# A nanobody against a Winogradskyella STAS domain

A phenylalanine sits on a β-strand of this target, a STAS domain-containing protein from Winogradskyella, offering an aromatic ring among polar and acidic neighbors. The binder facing it is a nanobody. Every structure and outcome here is a prediction, and no binding measurements are involved.

Target sequence, possibly one domain of the protein: MAITIEENNGIYEVQGPLTVNTAKNFQSHCELIMNHDKQLTIDVQFLTDIDEDGIKAIHALYTNAIYKDCAFFIEGNRSKKLYEAFPFTVAAA

Starting nanobody: QVQLQESGGGLVQAGGSLRLSCAASGNPVSNYPMGWYRQAPGKEREFVAAIYRSGTTAYADSVKGRFTISRDNAKNTVYLQMNSLKPEDTAVYYCASGNRGYWGQGTQVTVSS

Predicted complex (target, then binder):
């Protein structure tokens, strides 16, 4: 099952599962956005699933954003797992 | 084009307070998440606080209970109220917008003991 990322006015809407089979592609796409735009805002309200590999991908994006002096924001979170992993950078939907 | 201008930094004794301002031009601050980051000499830039489109806020553990982020949509400005300041809060503070990756120029906060 695929994950999709669609831009809407500078906010990137993420749809589908963020799991072992999609996490690397998700991370690679987000890193390209950060390299080009020097920031990343994702809206995750339409994530259908997230596992530990998805959490690791977001952690890597946060670390990479700090290294590159990029702002990284996550909006629309409905996942308790994601909130518990990143309570200082993730807002509830 | 979005421009961010930080102000309000300075030298303050430990236990003191400062209020930082981030004036934005261009898009309304309510249309995107806004945040504060800081960078101490020789360290990586780190997250401090954010206010999201909904008005929900988030804080780094090191500042919870001492710092408050807020926004004034009429002035298109985001604030960081910093209370009970400690020497380890010494850093350049940067405002960031979730719109197109603009950072301000930074404002220096120095907390002396």
């Amino acid at each position: 099952m695929a994950i999709t990322i669609e831009e809407n006015n500078g906010i990137y809407e993420v749809q589908g599962p963020l799991t072992v089979n999609t996490a690397k592609n998700f991370q690679s796409h987000c890193e390209l956005i950060m390299n080009h735009d020097k920031q990343l805002t994702i809206d995750v309200q339409f994530l259908t699933d997230i596992d530990e590999d998805g959490i690791k991908a977001i952690h890597a994006l946060y670390t990479n954003a700090i290294y590159k002096d990029c702002a990284f924001f996550i909006e629309g979170n409905r996942s308790k797992k994601l909130y518990e992993a990143f309570p200082f950078t993730v807002a509830a939907a | 084009q979005v421009q961010l201008q930080e102000s309000g930094g300075g030298l303050v004794q430990a236990g003191g307070s400062l209020r930082l301002s981030c004036a934005a031009s261009g898009n309304p601050v309510s249309n995107y998440p806004m945040g504060w980051y800081r960078q101490a000499p020789g360290k990586e830039r780190e997250f401090v606080a954010a206010i999201y489109r909904s008005g929900t806020t988030a804080y780094a553990d090191s500042v919870k209970g001492r710092f408050t982020i807020s926004r004034d949509n009429a002035k298109n400005t985001v604030y960081l109220q910093m209370n009970s300041l400690k020497p380890e809060d010494t850093a350049v503070y940067y405002c960031a917008s979730g719109n197109r990756g603009y950072w301000g120029q930074g404002t220096q906060v120095t907390v002396s003991s």

Residues are numbered sequentially along each chain, rather than by an antibody scheme. Each round changes the nanobody and is compared with the running best, initially the starting design.

## Round 1: R100H

Problem: What happens when histidine replaces arginine in CDR3?

Solution: The calculation is indifferent, and the running best stays. R100 only grazes target E7, D37 and Q39, and H100 still grazes Q39. Although two of those neighbors are acidic, arginine's positive charge seems to add little.

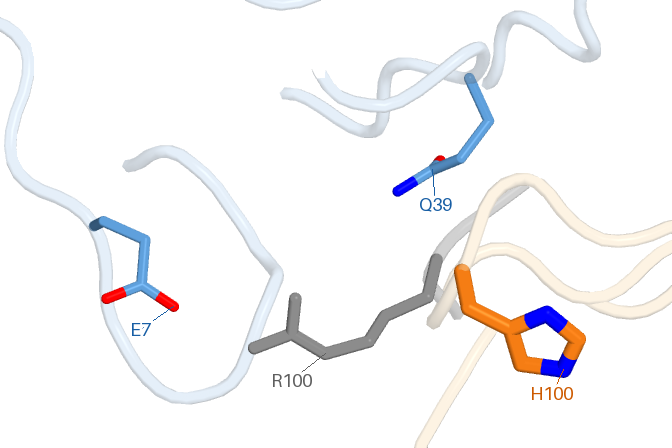
R100H with target E7 and Q39; in the close-ups, old side chains are gray, new ones orange and target residues blue. These views use one predicted model apiece and draw its polar contacts as dashes; the text counts only contacts that most of the models share.

## Round 2: G35F/Y59V

Problem: How does the design fare with phenylalanine in CDR1 and valine in CDR2?

Solution: The pair is strongly disfavored and is dropped. Binder G35 and Y59 lie lightly against target F73 and F88, respectively, but the variant has no reliable placement. The added ring may crowd F73, though either change could be responsible.

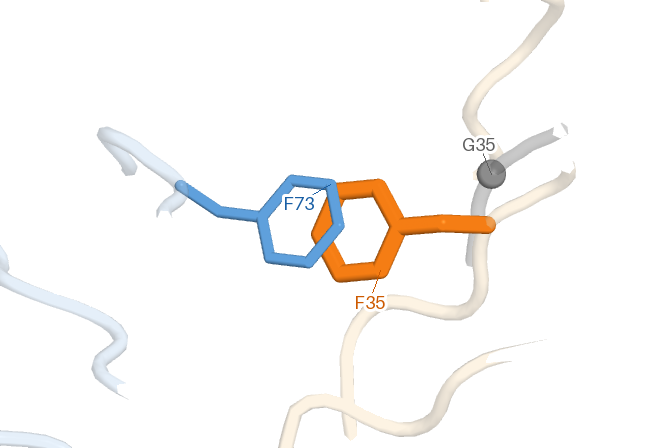
G35F with target F73.

## Round 3: G101L

Problem: Is leucine preferable to glycine at this CDR3 position?

Solution: No, the calculation disfavors it, so glycine stays. G101 brushes target D37 and Q39, while L101 brushes K38 and Q39. Leucine finds no real packing on this polar patch and may cost the loop useful flexibility.

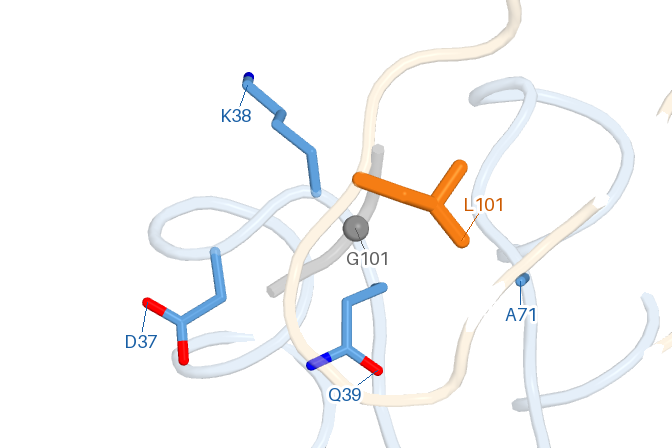
G101L with target D37, K38, Q39 and A71.

## Round 4: G101Q

Problem: What about polar glutamine at the same position?

Solution: It is strongly disfavored and set aside. Glutamine could in principle hydrogen-bond to target D37 or Q39, yet no dependable complex emerges. Since both polar and nonpolar replacements lose, glycine's small size or backbone freedom probably matters.

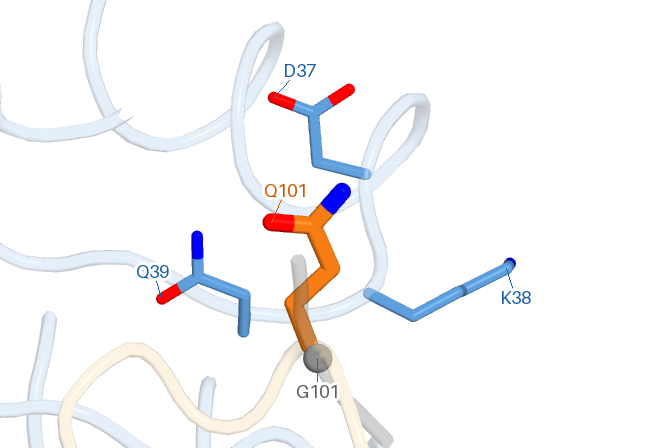
G101Q laid onto the earlier design's pose, with target D37, K38 and Q39.

## Round 5: G98L

Problem: How is leucine received at another CDR3 glycine?

Solution: The calculation strongly disfavors it, and G98 stays. The glycine backbone hydrogen-bonds to target T41, whereas the leucine variant cannot be placed with confidence. Such a close backbone approach may leave no room for a side chain.

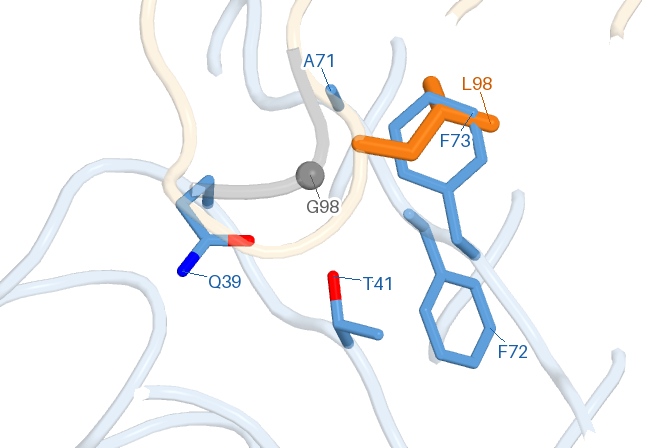
G98L laid onto the earlier design's pose, with target Q39, T41, A71, F72 and F73.

## Round 6: G35T

Problem: What does threonine alone do at this CDR1 position?

Solution: It is heavily disfavored and is not kept. The light contact between G35 and target F73 gives way to an uncertain binding arrangement. Even a modest side chain may fill space that the target's ring needs, which would also fit round 2.

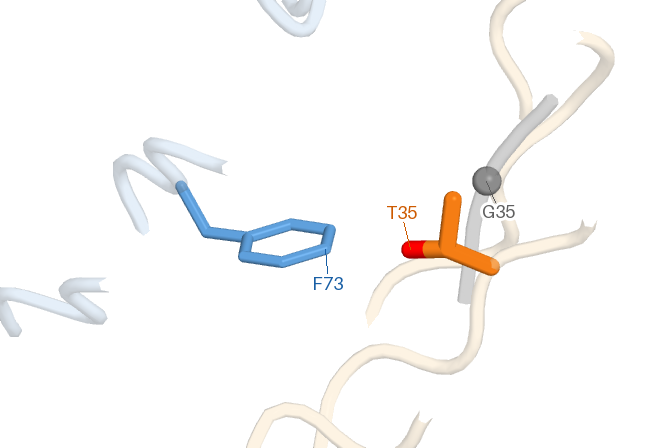
G35T with target F73.

## Round 7: P33V/R100L

Problem: Do aliphatic side chains suit these CDR1 and CDR3 positions?

Solution: Together they are strongly disfavored, so neither is kept. P33 rests against target T41, F73 and E75, while R100 is peripheral; the variant has no trustworthy pose. Losing proline is the likelier cause, but the pair cannot establish that.

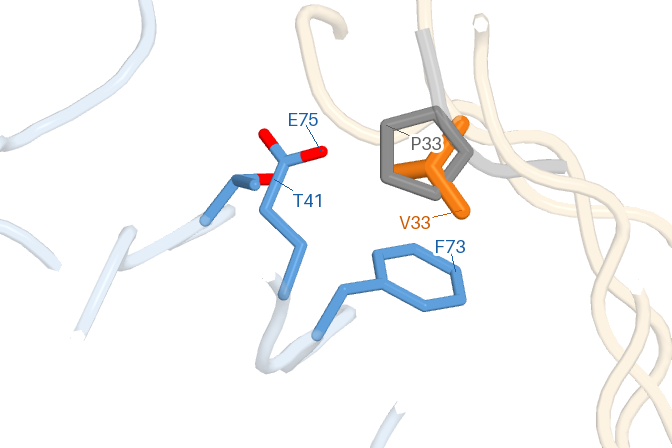
P33V with target T41, F73 and E75.

## Round 8: A96G/R100N

Problem: What follows from shortening two CDR3 side chains?

Solution: The calculation disfavors this by a wide margin, and the running best stands. A96 skims target A71 and F73, and R100 skims E7, D37 and Q39. Those faint contacts do not explain why the variant's placement becomes uncertain.

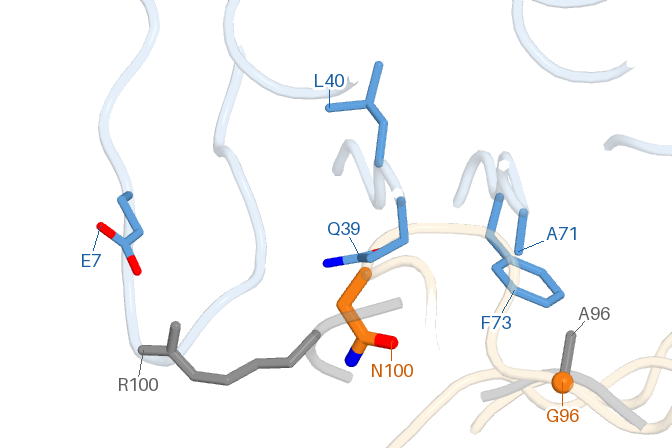
A96G/R100N laid onto the earlier design's pose, with target E7, Q39, L40, A71 and F73.

## Round 9: G98Q

Problem: How does glutamine compare with glycine at position 98 of CDR3?

Solution: Glutamine is strongly disfavored and discarded. As with leucine, no credible pose replaces the one in which G98 bonds to target T41. The shared result suggests a problem of space or backbone shape rather than polarity.

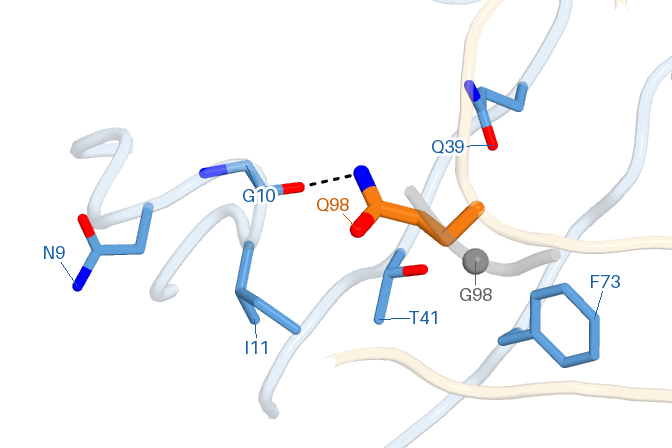
G98Q with target N9, G10, I11, Q39, T41 and F73.

## Round 10: G98A/G101S

Problem: What if both CDR3 glycines receive very small side chains?

Solution: This is strongly disfavored too, and both glycines remain. G98 bonds to target T41 and G101 lies by D37 and Q39, but the variant cannot be reliably placed. At least one position seems to resist even a small addition, although the pair does not reveal which.

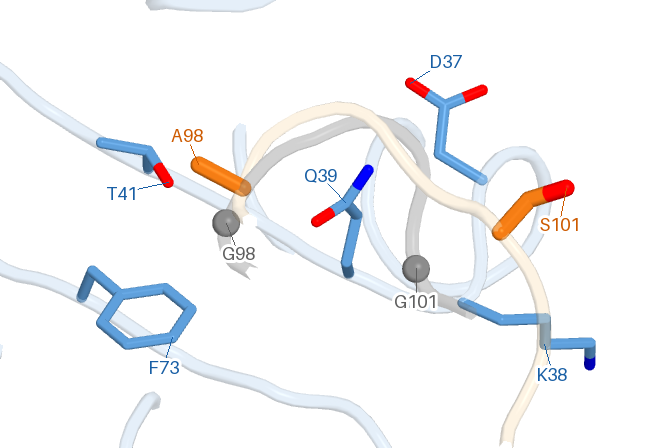
G98A/G101S with target D37, K38, Q39, T41 and F73.

## Round 11: P33N

Problem: What is the effect of exchanging the CDR1 proline for asparagine?

Solution: The calculation strongly disfavors the exchange, so P33 stays. Its ring fits against target T41, F73 and E75, and with asparagine the pose is uncertain. Proline probably supplies both a compact packing surface and a rigid loop shape.

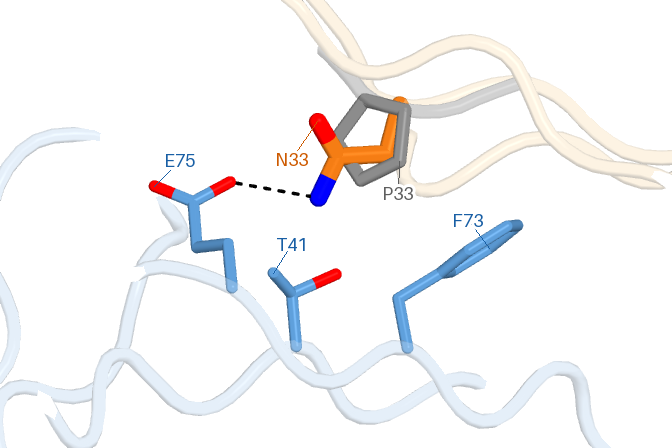
P33N with target T41, F73 and E75.

## Round 12: Y52L/S97H

Problem: How does a smaller CDR2 side chain combine with a larger one in CDR3?

Solution: The pair is favored by the calculation and becomes the running best. Y52 packs against target F73, E75 and A91 and hydrogen-bonds to the T89 backbone; L52 retains only the E75 packing. S97 grazes target A71 and F73, whereas H97 grazes Q39 and F73. Elsewhere, binder Y37 gains packing against target A71.

The lost contacts make the gain hard to explain. The nanobody may settle differently against the sheet, but neither change can be credited alone.

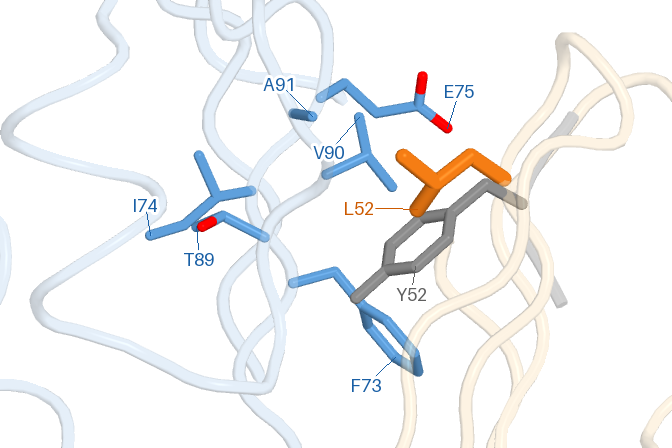
Y52L with target F73, I74, E75, T89, V90 and A91.

## Round 13: A50K/R53V

Problem: What happens when CDR2 gains a positive charge at one position and loses it at another?

Solution: The combination is strongly disfavored and is dropped, with no convincing pose. A50 sits against target F73, where lysine would add bulk and charge. R53 forms salt bridges with target D43 and E75, packs against I11 and E75, and hydrogen-bonds to E75 through its backbone. Valine cannot form those salt bridges, so either change could account for the loss.

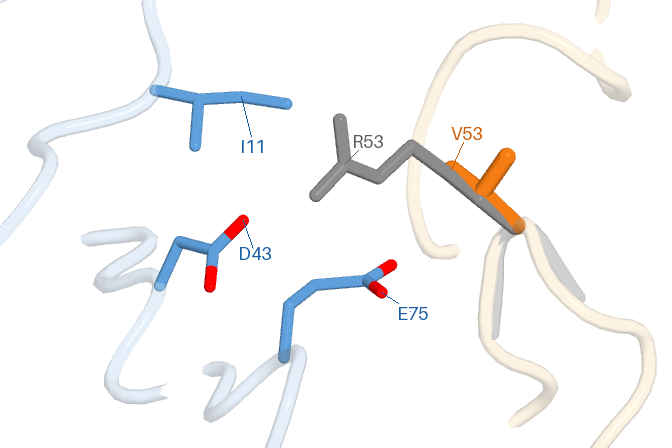
R53V laid onto the earlier design's pose, with target I11, D43 and E75.

## Round 14: Y59K

Problem: How does lysine compare with tyrosine at this CDR2 position?

Solution: The calculation strongly favors lysine, and it joins L52 and H97 in the running best. Y59 merely brushes target P87, while K59 forms a backbone-to-backbone hydrogen bond with T89. Binder T57 gains a similar bond with target A91, and binder A60 and D61 now pack against F88.

This pattern suggests that the two chains pair like neighboring β-strands. Because K59 bonds through its backbone, the benefit may come from letting this segment align rather than from its charge. Valine here was tried only alongside G35F, so it offers no clean comparison.

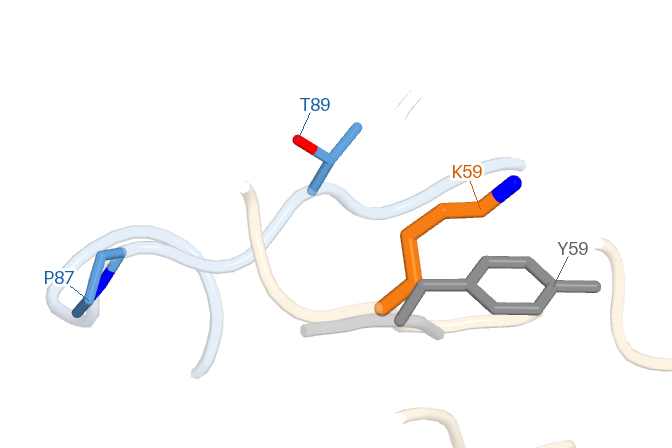
Y59K with target P87 and T89.

## Round 15: P33H/N99L

Problem: How do histidine in CDR1 and leucine in CDR3 fare together?

Solution: They are heavily disfavored, leaving the running best unchanged. P33 packs against target T41, F73 and E75, and N99 lightly meets N9, G10 and Q39; the variant has no dependable placement. This fits a need for proline, though leucine beside a polar patch may also contribute.

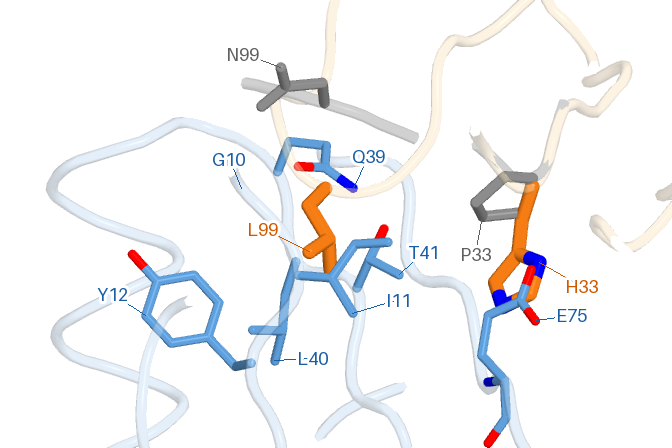
P33H/N99L laid onto the earlier design's pose, with target G10, I11, Y12, Q39, L40, T41 and E75.

## Round 16: T57P

Problem: What does introducing proline into CDR2 do?

Solution: It is strongly disfavored by the calculation, and T57 stays. The backbone bond to target A91 disappears, and P57 keeps no consistent contact. Binder A60 and D61 lose their packing against target F88, and D61 loses a hydrogen bond to T89. Proline lacks a backbone NH and restricts the chain, so it probably disrupts the whole strand pairing.

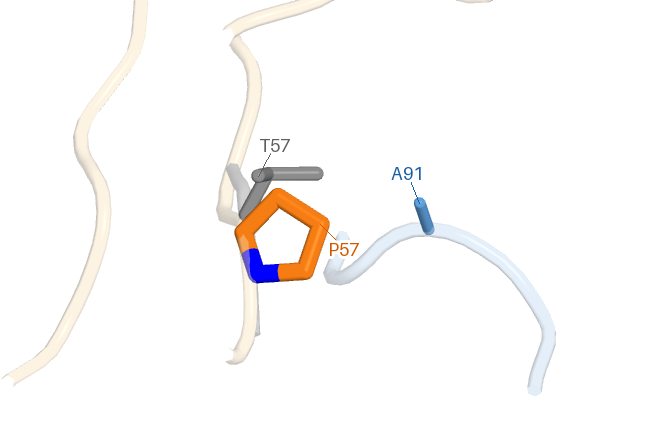
T57P with target A91.

## Round 17: Y32R/H97S

Problem: What results from arginine in CDR1 together with a return to serine in CDR3?

Solution: The calculation strongly disfavors the pair, and neither change is kept. Y32 hydrogen-bonds to the backbone of target N9 and packs against I11, while H97 grazes Q39 and F73. The variant cannot be confidently placed. Because earlier designs accommodate S97, losing tyrosine is the likelier cause, though it is not isolated.

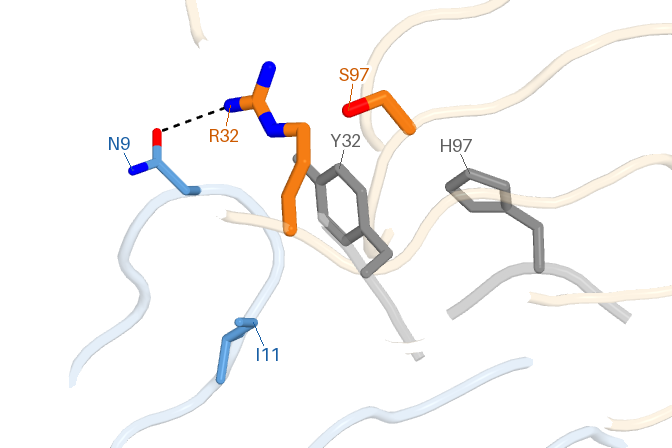
Y32R/H97S with target N9 and I11.

## Round 18: Y32H/P33T

Problem: What if two adjacent CDR1 residues become histidine and threonine?

Solution: This is strongly disfavored and set aside, with no reliable pose. Histidine is shorter than tyrosine and may fail to reach target N9, while threonine lacks the ring that P33 lays against T41, F73 and E75. Their separate effects are unknown.

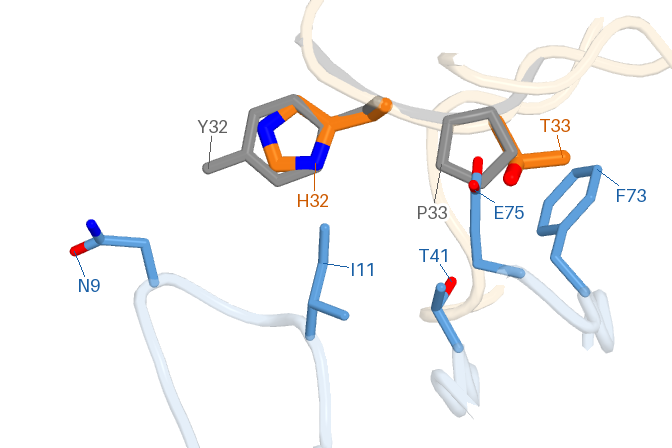
Y32H/P33T laid onto the earlier design's pose, with target N9, I11, T41, F73 and E75.

## What this target wants from a binder

The overall best carries Y52L/Y59K/S97H. The calculation strongly favors it over the start and predicts its interface with confidence.

Final nanobody: QVQLQESGGGLVQAGGSLRLSCAASGNPVSNYPMGWYRQAPGKEREFVAAILRSGTTAKADSVKGRFTISRDNAKNTVYLQMNSLKPEDTAVYYCAHGNRGYWGQGTQVTVSS

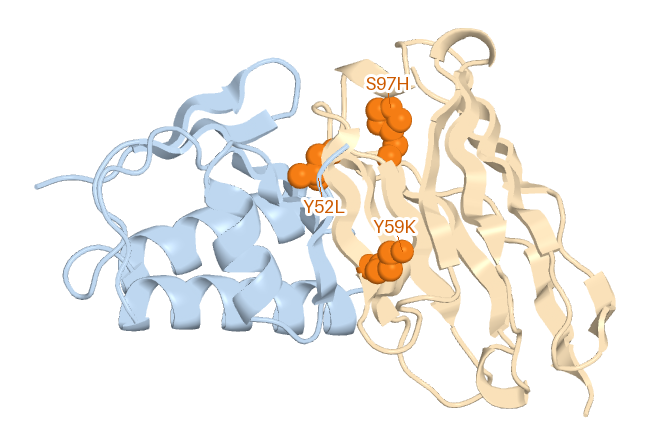
The whole final complex, with the target pale blue, the binder pale orange and side chains that differ from the start as orange spheres.

Around target F73, the predictions favor compact residues. Binder P33, A50 and A96 pack against the ring, and G35 appears to leave it room. In CDR3, they favor glycine at 98, whose backbone bonds to target Q39 and T41 in the final model, and at 101. Position 100 accepts arginine or histidine.

Along target P87 to A91, they favor a backbone free to pair, through binder T57, K59 and D61. Lysine at 59 is the only change shown to help by itself; L52 and H97 are favored as a pair.

The model also retains binder Y32, whose ring and hydroxyl suit target I11 and N9, and positive R53 against acidic D43 and E75. In the framework, R45 forms a salt bridge with target D69, while aromatic Y37, F47 and W103 cover Y62, I66, C70, A71 and F88. None of these binder residues is tested alone.

The predictions argue against adding side chains at binder positions 35, 98 and 101, replacing P33, or putting proline at 57.